# A nanobody against a Vibrio metal-binding protein

The surface covered by this nanobody ran along a helix of its target, a metal-binding protein from Vibrio, and across neighbouring loops and strands, mixing hydrophobic side chains with charged ones. All structures and outcomes here came from computational prediction, and none was measured.

Target: MSSEIHAHAVLNLLKECPMSEAELRHAVTNEFGQDVRFRTCKLSGFDLDALLAFFIKRDKIVQAEGKWHVNAARICNH

Starting nanobody: QVQLVETGGGLVQPGGSLRLSCTASGFTSRIIYMRWVRQAPGKGLEWLSGINVDTGTTTYADSVKGRFTISRDNAKNTLYLQMNSLQPDDTAVYFCAALTLSLGGGSGSIRLGDYWGQGTQVTVSS

In silico complex, binder last:
């Protein structure tokens, strides 16, 4: 069975500890495995790159001090 | 073929100003986020400012907030950093960096790329 995880799992990691892209990839691999896929309410099949692009384009995460932070104002915008 | 080229560095007296430019060329992927990062002699990389290309949202490190302004000219595909009130500890190599979004080879996969320029030297000295 594929291990599709809801996209909020990645946001939860960043809420606990802001991370660089490299740090986040390591954490996601460690927590969920190398081949993990993500889903949202409407879409599925995201790998981590696609999910980060989705978050960045919609300002759901912002960068400060070289680390990605959750932008709480944009998370509730569903 | 993909390039980010920084220009506008140089020698300036304390209290002076410079505007850095970063021109992106050769990208077949879509640039979605750009930022400025510097490296002072003997130090690590210090992120300064970033801009979301789609929304225009900007963020700044506390060390430069109020003195530096990031902006982007979409028509010229050029990122700017206006630096005011420069001090000797602003001396560094300044890098432009871009995150890109491309369609991966397999079935609509999306890939993030991260590209860096070679940097431009800024020296603040009296």
């Amino acid at each position: 069975m594929s291990s599709e995880i809801h996209a909020h799992a990645v946001l939860n990691l960043l809420k606990e500890c802001p991370m660089s892209e490299a740090e986040l990839r390591h954490a996601v691999t460690n927590e969920f495995g190398q081949d993990v896929r993500f889903r949202t309410c409407k879409l599925s099949g995201f790998d981590l790159d696609a999910l980060l692009a989705f978050f960045i384009k919609r300002d759901k995460i912002v960068q400060a001090e070289g680390k990605w932070h959750v932008n709480a104002a944009r998370i509730c915008n569903h | 073929q993909v390039q980010l080229v920084e220009t506008g560095g140089g020698l300036v007296q304390p209290g002076g100003s410079l505007r850095l430019s970063c021109t992106a060329s050769g990208f077949t992927s879509r640039i979605i986020y750009m930022r400025w990062v510097r490296q002072a002699p003997g130090k690590g990389l210090e992120w300064l400012s970033g801009i979301n290309v789609d929304t225009g949202t900007t963020t700044y490190a506390d060390s430069v907030k109020g003195r530096f302004t990031i902006s982007r000219d979409n028509a010229k595909n050029t990122l700017y950093l206006q630096m005011n009130s420069l001090q000797p500890d602003d001396t560094a190599v300044y890098f432009c960096a871009a995150l890109t979004l491309s369609l991966g080879g397999g079935s609509g996969s999306i890939r993030l790329g991260d590209y860096w320029g070679q940097g431009t030297q800024v020296t603040v000295s009296s």

Numbering ran sequentially along each chain, with no antibody scheme. Each nanobody variant was compared with the parent sequence, the best design up to that point.

1. Due to lysine in place of Arg35, proline in place of Asp54 and serine in place of Thr59, the predicted interaction was severely undermined. Asp54 had formed a salt bridge with target Lys57, and Thr59 a hydrogen bond to target Gln63's backbone. Proline could not supply that charge, but no reliable complex emerged to settle the cause.

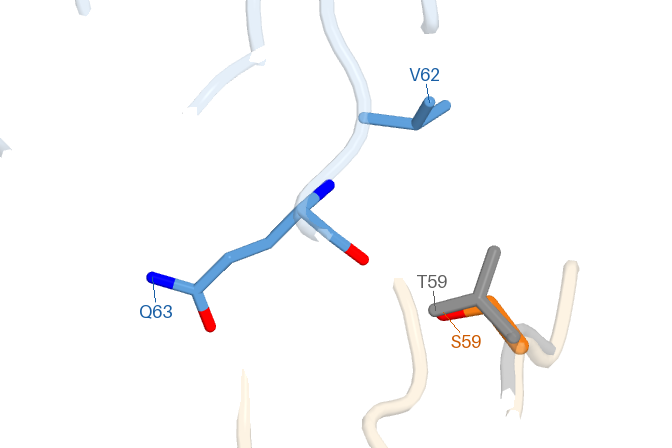
Serine in place of Thr59, overlaid on the parent's pose near target Val62 and Gln63, with the old side chain gray, the new orange and the target blue. In every panel, a dashed line is a polar contact in that particular model; some don't hold up in repeat predictions, and the text doesn't count them.

2. The short version for tryptophan in place of Arg30, methionine in place of Tyr33 and asparagine in place of Arg111: likely worse binding. Tyr33 had rested against target Ile56, Gln63 and Trp68, while Arg111 had paired with target Asp47. The new arrangement was uncertain, though losing either ring or charge could have mattered.

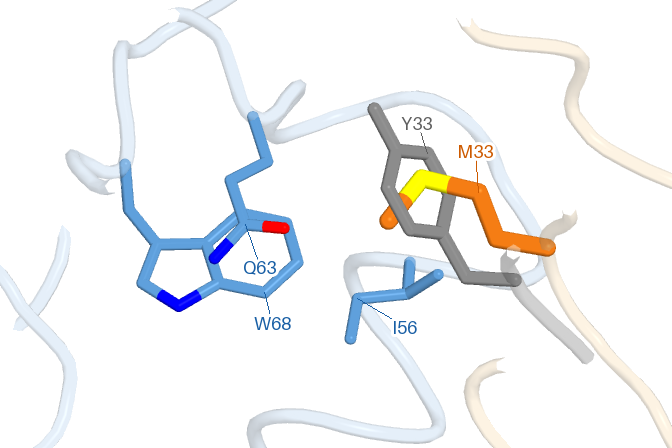
Methionine in place of Tyr33, near target Ile56, Gln63 and Trp68.

3. Following substitution with lysine in place of Asp54, proline in place of Arg111 and lysine in place of Leu112, the target was predicted to be bound far worse. Leu112 had lain against target Asp49, Leu52 and Ala53. No dependable pose remained, perhaps because one lysine faced this partly hydrophobic patch and the other faced target Lys57.

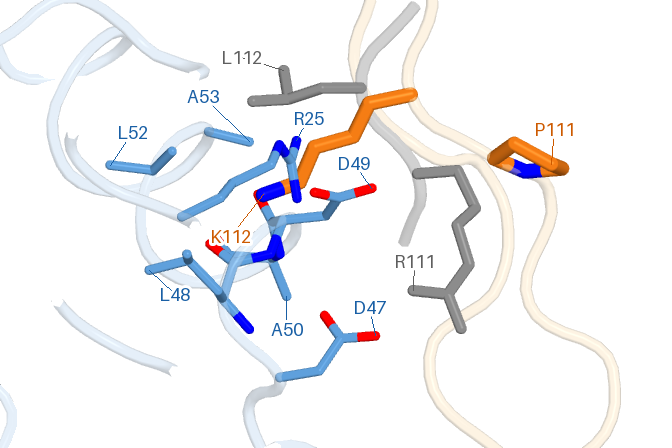
Lysine in place of Leu112 and proline in place of Arg111, overlaid near target Asp47, Asp49 and Leu52.

4. Once asparagine in place of Asp54, aspartate in place of Thr57 and threonine in place of Ile110 were introduced, the modelled interaction weakened sharply. Thr57 had hydrogen-bonded to target Asp59, which another acid might repel, and Ile110 had covered target Ala50. The new contacts could not be established.

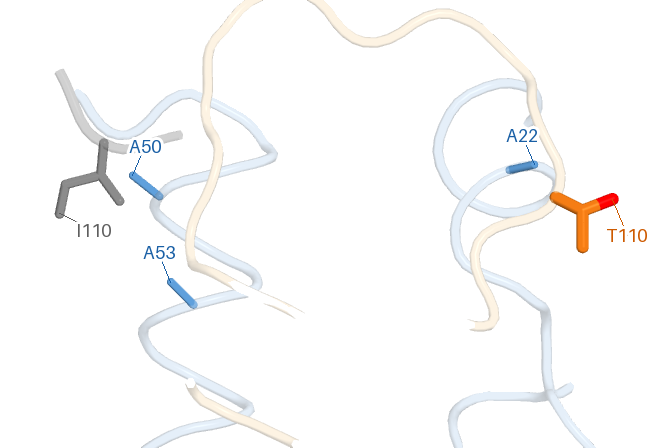
Threonine in place of Ile110, overlaid near target Ala50 and Ala53.

5. For the variant with glutamine in place of Asp54, tyrosine in place of Thr55 and lysine in place of Arg111, predicted affinity declined steeply. The nanobody could not be placed reliably. Glutamine removed the charge facing target Lys57, and tyrosine may have crowded target Asp59, Thr55's former partner.

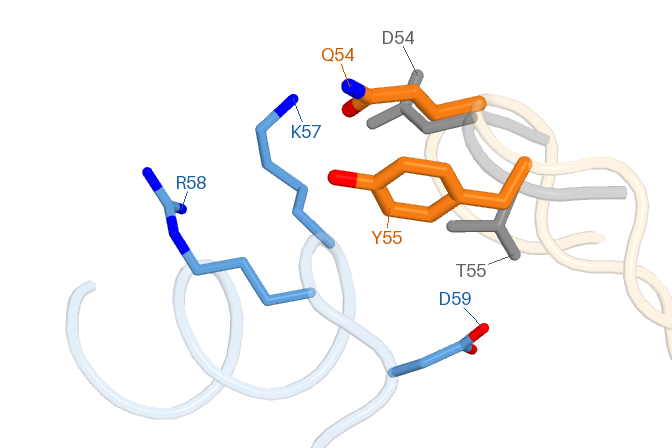
Tyrosine in place of Thr55 and glutamine in place of Asp54, overlaid near target Lys57 and Asp59.

6. With methionine in place of Ile32 and tryptophan in place of both Asn52 and Asp54, computed binding came out far weaker. Asn52 had hydrogen-bonded to the target's Asp59 and Ile56 backbone. Two bulky rings plausibly overwhelmed this polar corner, although their positions were unresolved.

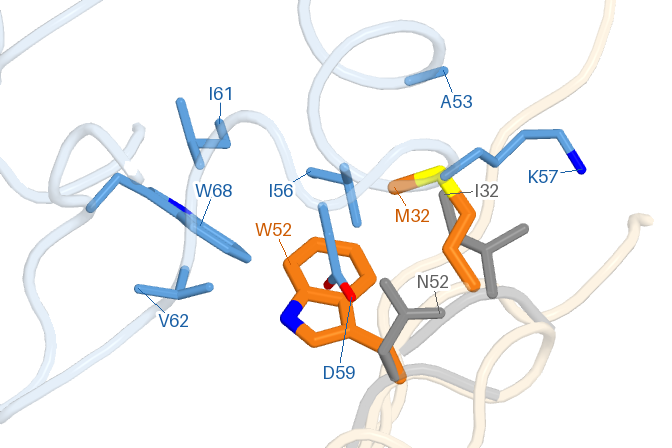
Tryptophan in place of Asn52 and methionine in place of Ile32, overlaid near target Ile56, Lys57 and Asp59.

7. Due to tyrosine in place of Arg30, lysine in place of Leu101 and arginine in place of Ile110, the predicted interaction was badly undermined. Leu101 had touched target Ala53 and Lys57, and Ile110 target Ala50. Long, positive side chains probably suited this helix face poorly, and no convincing complex appeared.

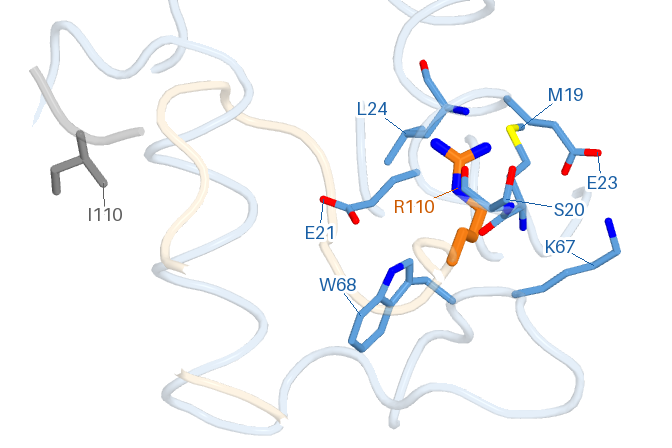
Arginine in place of Ile110, overlaid with target Glu21, Glu23 and Trp68.

8. The short version for glycine in place of Tyr33, arginine in place of Asn52 and tryptophan in place of Ile110: likely much worse binding. Glycine removed the ring that had met target Trp68, while the others added bulk at existing contacts. Without a trustworthy structure, all three remained suspects.

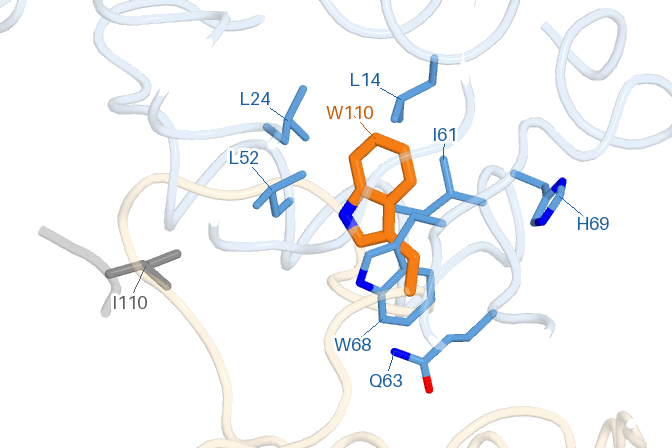
Tryptophan in place of Ile110, overlaid with target Leu52, Ile61 and Trp68.

9. Following substitution with glutamine in place of Tyr33, isoleucine in place of Thr59 and asparagine in place of Ile110, the target was expected to be bound less well. Two packing side chains became amides, and position 59 lost its hydroxyl beside target Gln63. Any could have contributed, and the resulting geometry was unclear.

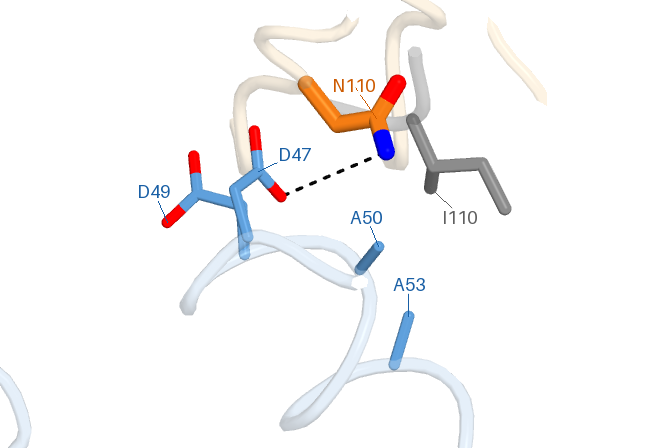
Asparagine in place of Ile110, near target Asp47, Asp49 and Ala50.

10. Once serine in place of Arg30 and glutamate in place of Gly106 were introduced, the modelled interaction strengthened. Arg30 had sat near the like charge of target Lys57. Neither new residue made a steady contact, and Leu101 lost touch with that lysine, so relief of repulsion was a plausible, unproven explanation. Both substitutions entered the parent sequence.

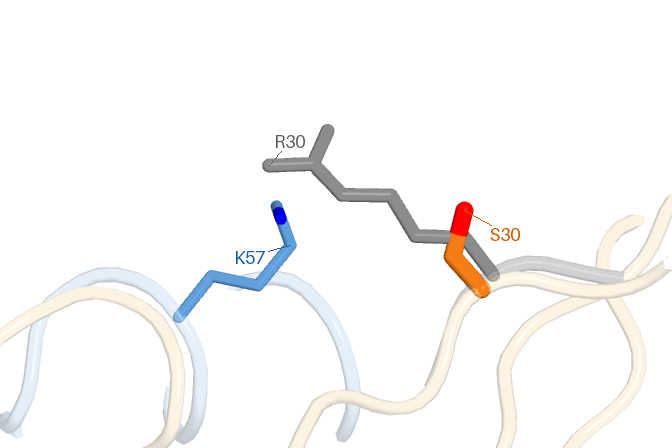
Serine in place of Arg30, near target Lys57.

11. For the variant with tryptophan in place of Ile32, tyrosine in place of Arg35 and lysine in place of Arg111, predicted affinity declined greatly. Both arginines had only grazed the target in this parent sequence, whereas Ile32 had nestled against target Ala53, Ile56 and Lys57. Tryptophan may have been too large there, though no firm pose showed it.

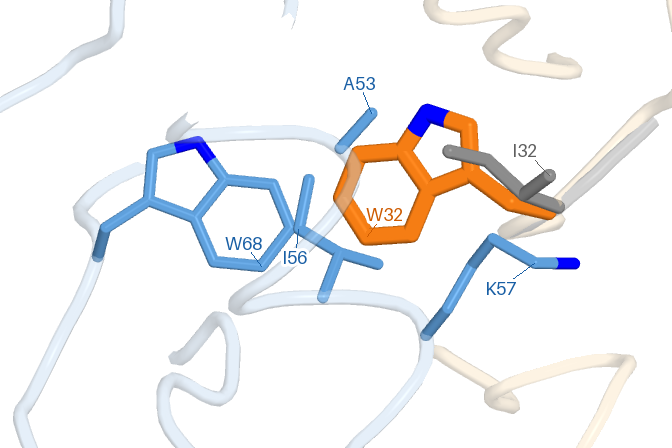
Tryptophan in place of Ile32, overlaid near target Ala53, Ile56 and Lys57.

12. With histidine in place of Asn52 and asparagine in place of Thr55, computed binding came out much weaker. Both original residues had hydrogen-bonded to target Asp59. Their replacements were also polar, yet the complex became uncertain, suggesting that shape and reach mattered too.

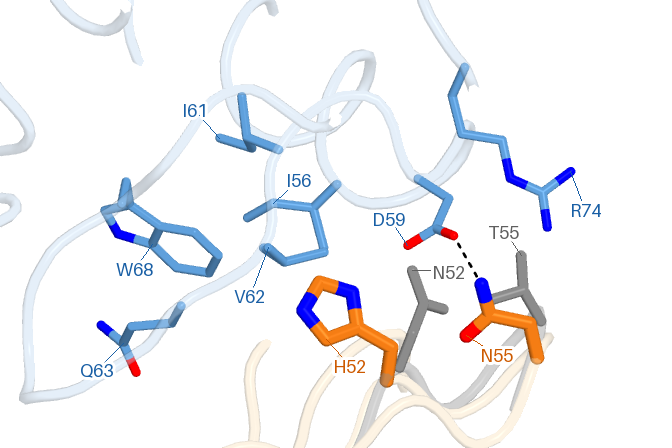
Histidine in place of Asn52 and asparagine in place of Thr55, near target Ile56 and Asp59.

13. Due to alanine in place of both Thr55 and Leu101, and proline in place of Gly105, the predicted interaction was reinforced. Ala55 touched target Asp59 without the former hydrogen bond, Thr57 lost its packing there, and Ala101 only brushed target Ala53. These thinner contacts did not explain the gain. Pro105, with no steady target partner, may have stiffened the CDR3 loop. All three were carried forward.

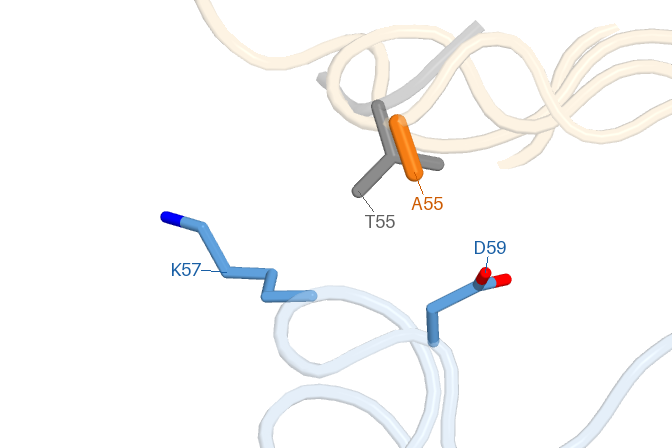
Alanine in place of Thr55, near target Lys57 and Asp59.

14. The short version for isoleucine in place of both Asp54 and Thr57, and serine in place of Gly108: likely far worse binding. Asp54 had by then only skimmed target Lys57, but Thr57 had still hydrogen-bonded to target Asp59. Isoleucine's side chain could not, which may partly explain why no credible pose emerged.

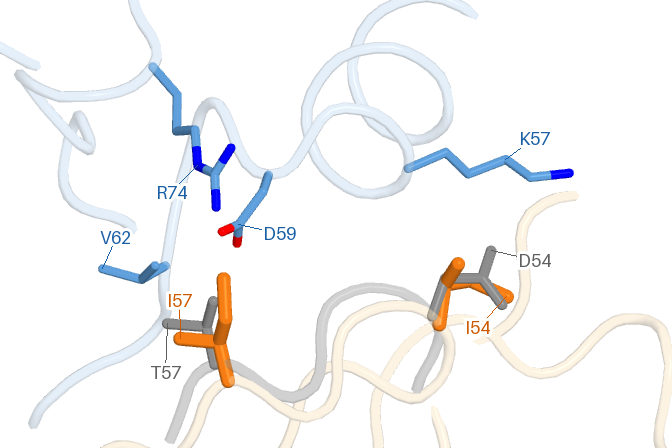
Isoleucine in place of Thr57 and Asp54, overlaid near target Lys57 and Asp59.

15. Following substitution with threonine in place of Tyr33, tyrosine in place of Asn52 and glutamine in place of Ser107, the target was predicted to be bound much less well. The new interface was undefined. Threonine probably could not span target Ile56, Gln63 and Trp68 as Tyr33 had, and tyrosine may have overshot Asn52's partners.

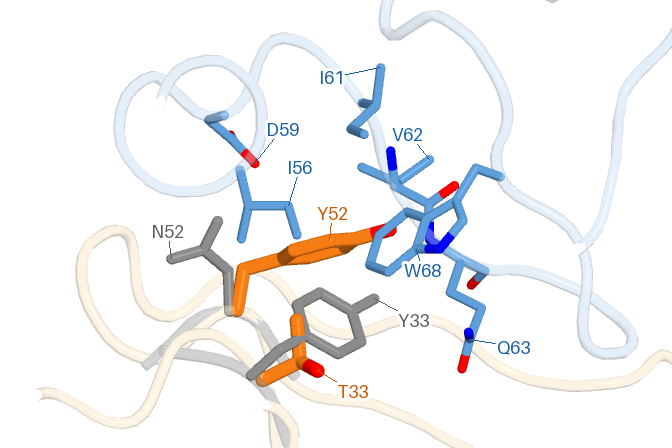
Tyrosine in place of Asn52 and threonine in place of Tyr33, overlaid near target Asp59, Gln63 and Trp68.

16. Once valine in place of Ile32 and threonine in place of both Ser109 and Gly113 were introduced, the modelled interaction strengthened. Val32 kept target Ile56 and Lys57 but released Ala53. Thr109 settled against target Asp47, which serine had scarcely reached, while Thr113 made no lasting contact. Ser30 gained a hydrogen bond to target Lys57, Tyr33's bond moved from target Gln63's backbone to its side chain, and Asn52 exchanged the backbone of target Ile56 for that of Ile61. This small reseating may have helped, and all three substitutions were kept.

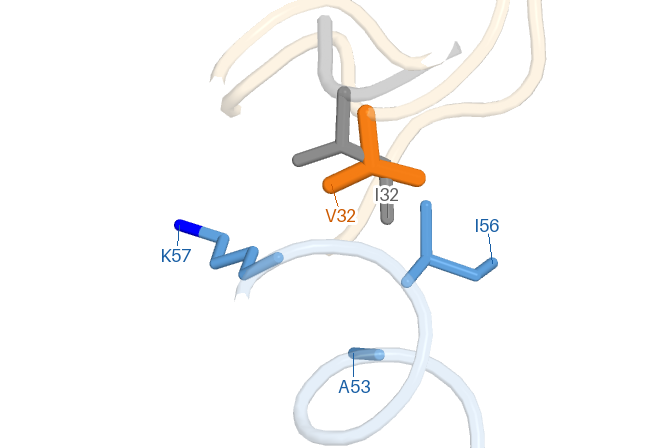
Valine in place of Ile32, near target Ala53, Ile56 and Lys57.

17. For the variant with glycine in place of Asn52, isoleucine in place of Leu99 and leucine in place of Ile110, predicted affinity declined. Leu110 preserved its predecessor's contacts, and Ile99 met target Trp68 more fully. Glycine, however, surrendered the hydrogen bonds to target Asp59 and Ile61, the likeliest cost, and Ser30's bond to target Lys57 also vanished.

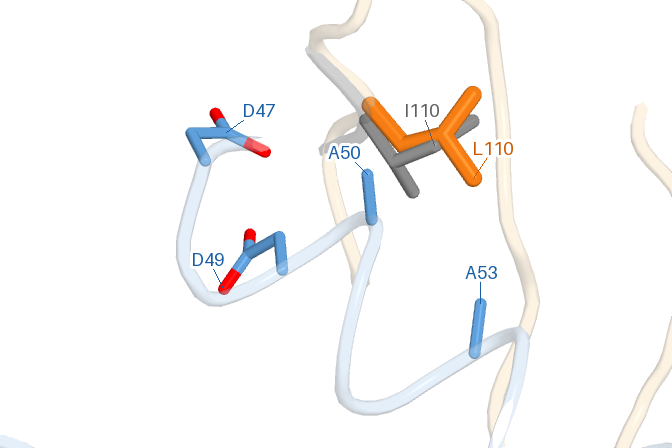
Leucine in place of Ile110, near target Asp47, Asp49 and Ala50.

18. With glutamine in place of Met34 and valine in place of Ala101, computed binding came out weaker. Val101 pressed against target Ala53 and Arg35 engaged target Gln63, but Ser30 and Val32 both let go of target Lys57. Position 34 had no steady target contact before or after, though glutamine might have disturbed the nanobody's own packing.

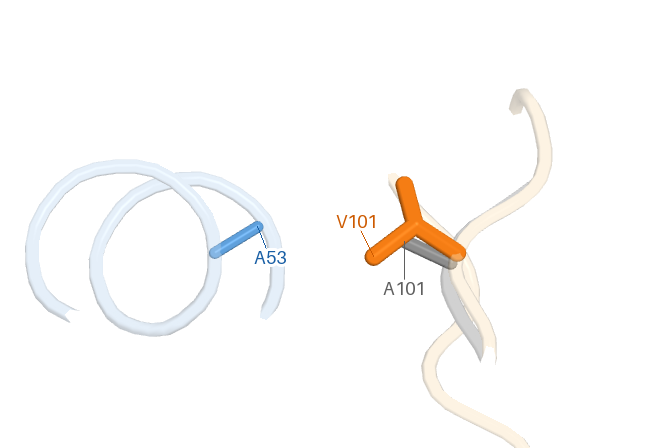
Valine in place of Ala101, near target Ala53.

The best design was variant 16, which also carried the substitutions of variants 10 and 13. It was predicted to bind far better than the starting nanobody, with a confidently modelled interface.

Final nanobody: QVQLVETGGGLVQPGGSLRLSCTASGFTSSIVYMRWVRQAPGKGLEWLSGINVDAGTTTYADSVKGRFTISRDNAKNTLYLQMNSLQPDDTAVYFCAALTASLGPESGTIRLTDYWGQGTQVTVSS

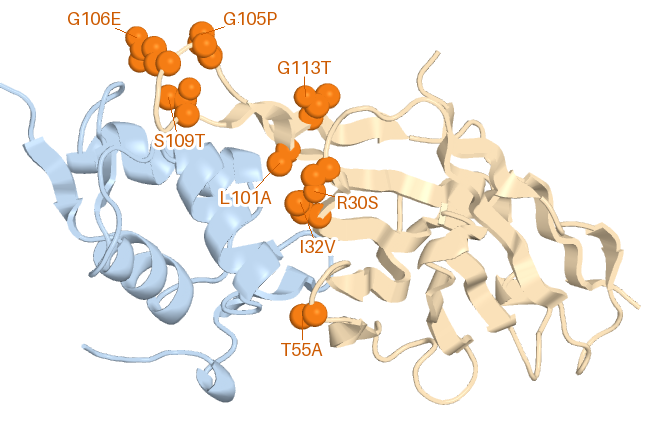
The final complex, with the target pale blue, the nanobody pale orange and side chains differing from the start as orange spheres.

So what did this target want? The predictions favored aromatic Tyr33 against target Gln63 and Trp68, and compact hydrogen-bonding Asn52 and Thr57 at target Asp59, with nanobody Trp47 and Thr59 along the adjoining strand. Hydrophobic Val32, Ile110 and Leu112 covered the target helix. In the final model, Thr109 and the surrounding CDR3 backbone held target Asp47, and Glu106 formed a salt bridge with target Arg37.

The predictions also favored small residues at nanobody positions 30, 55 and 101, and keeping Asp54, although its salt bridge faded. They disfavored positive charge near target Lys57, bulky residues at nanobody positions 32 and 52, and polar or charged replacements at 110 and 112. Because substitutions always came in groups, each preference remained an inference.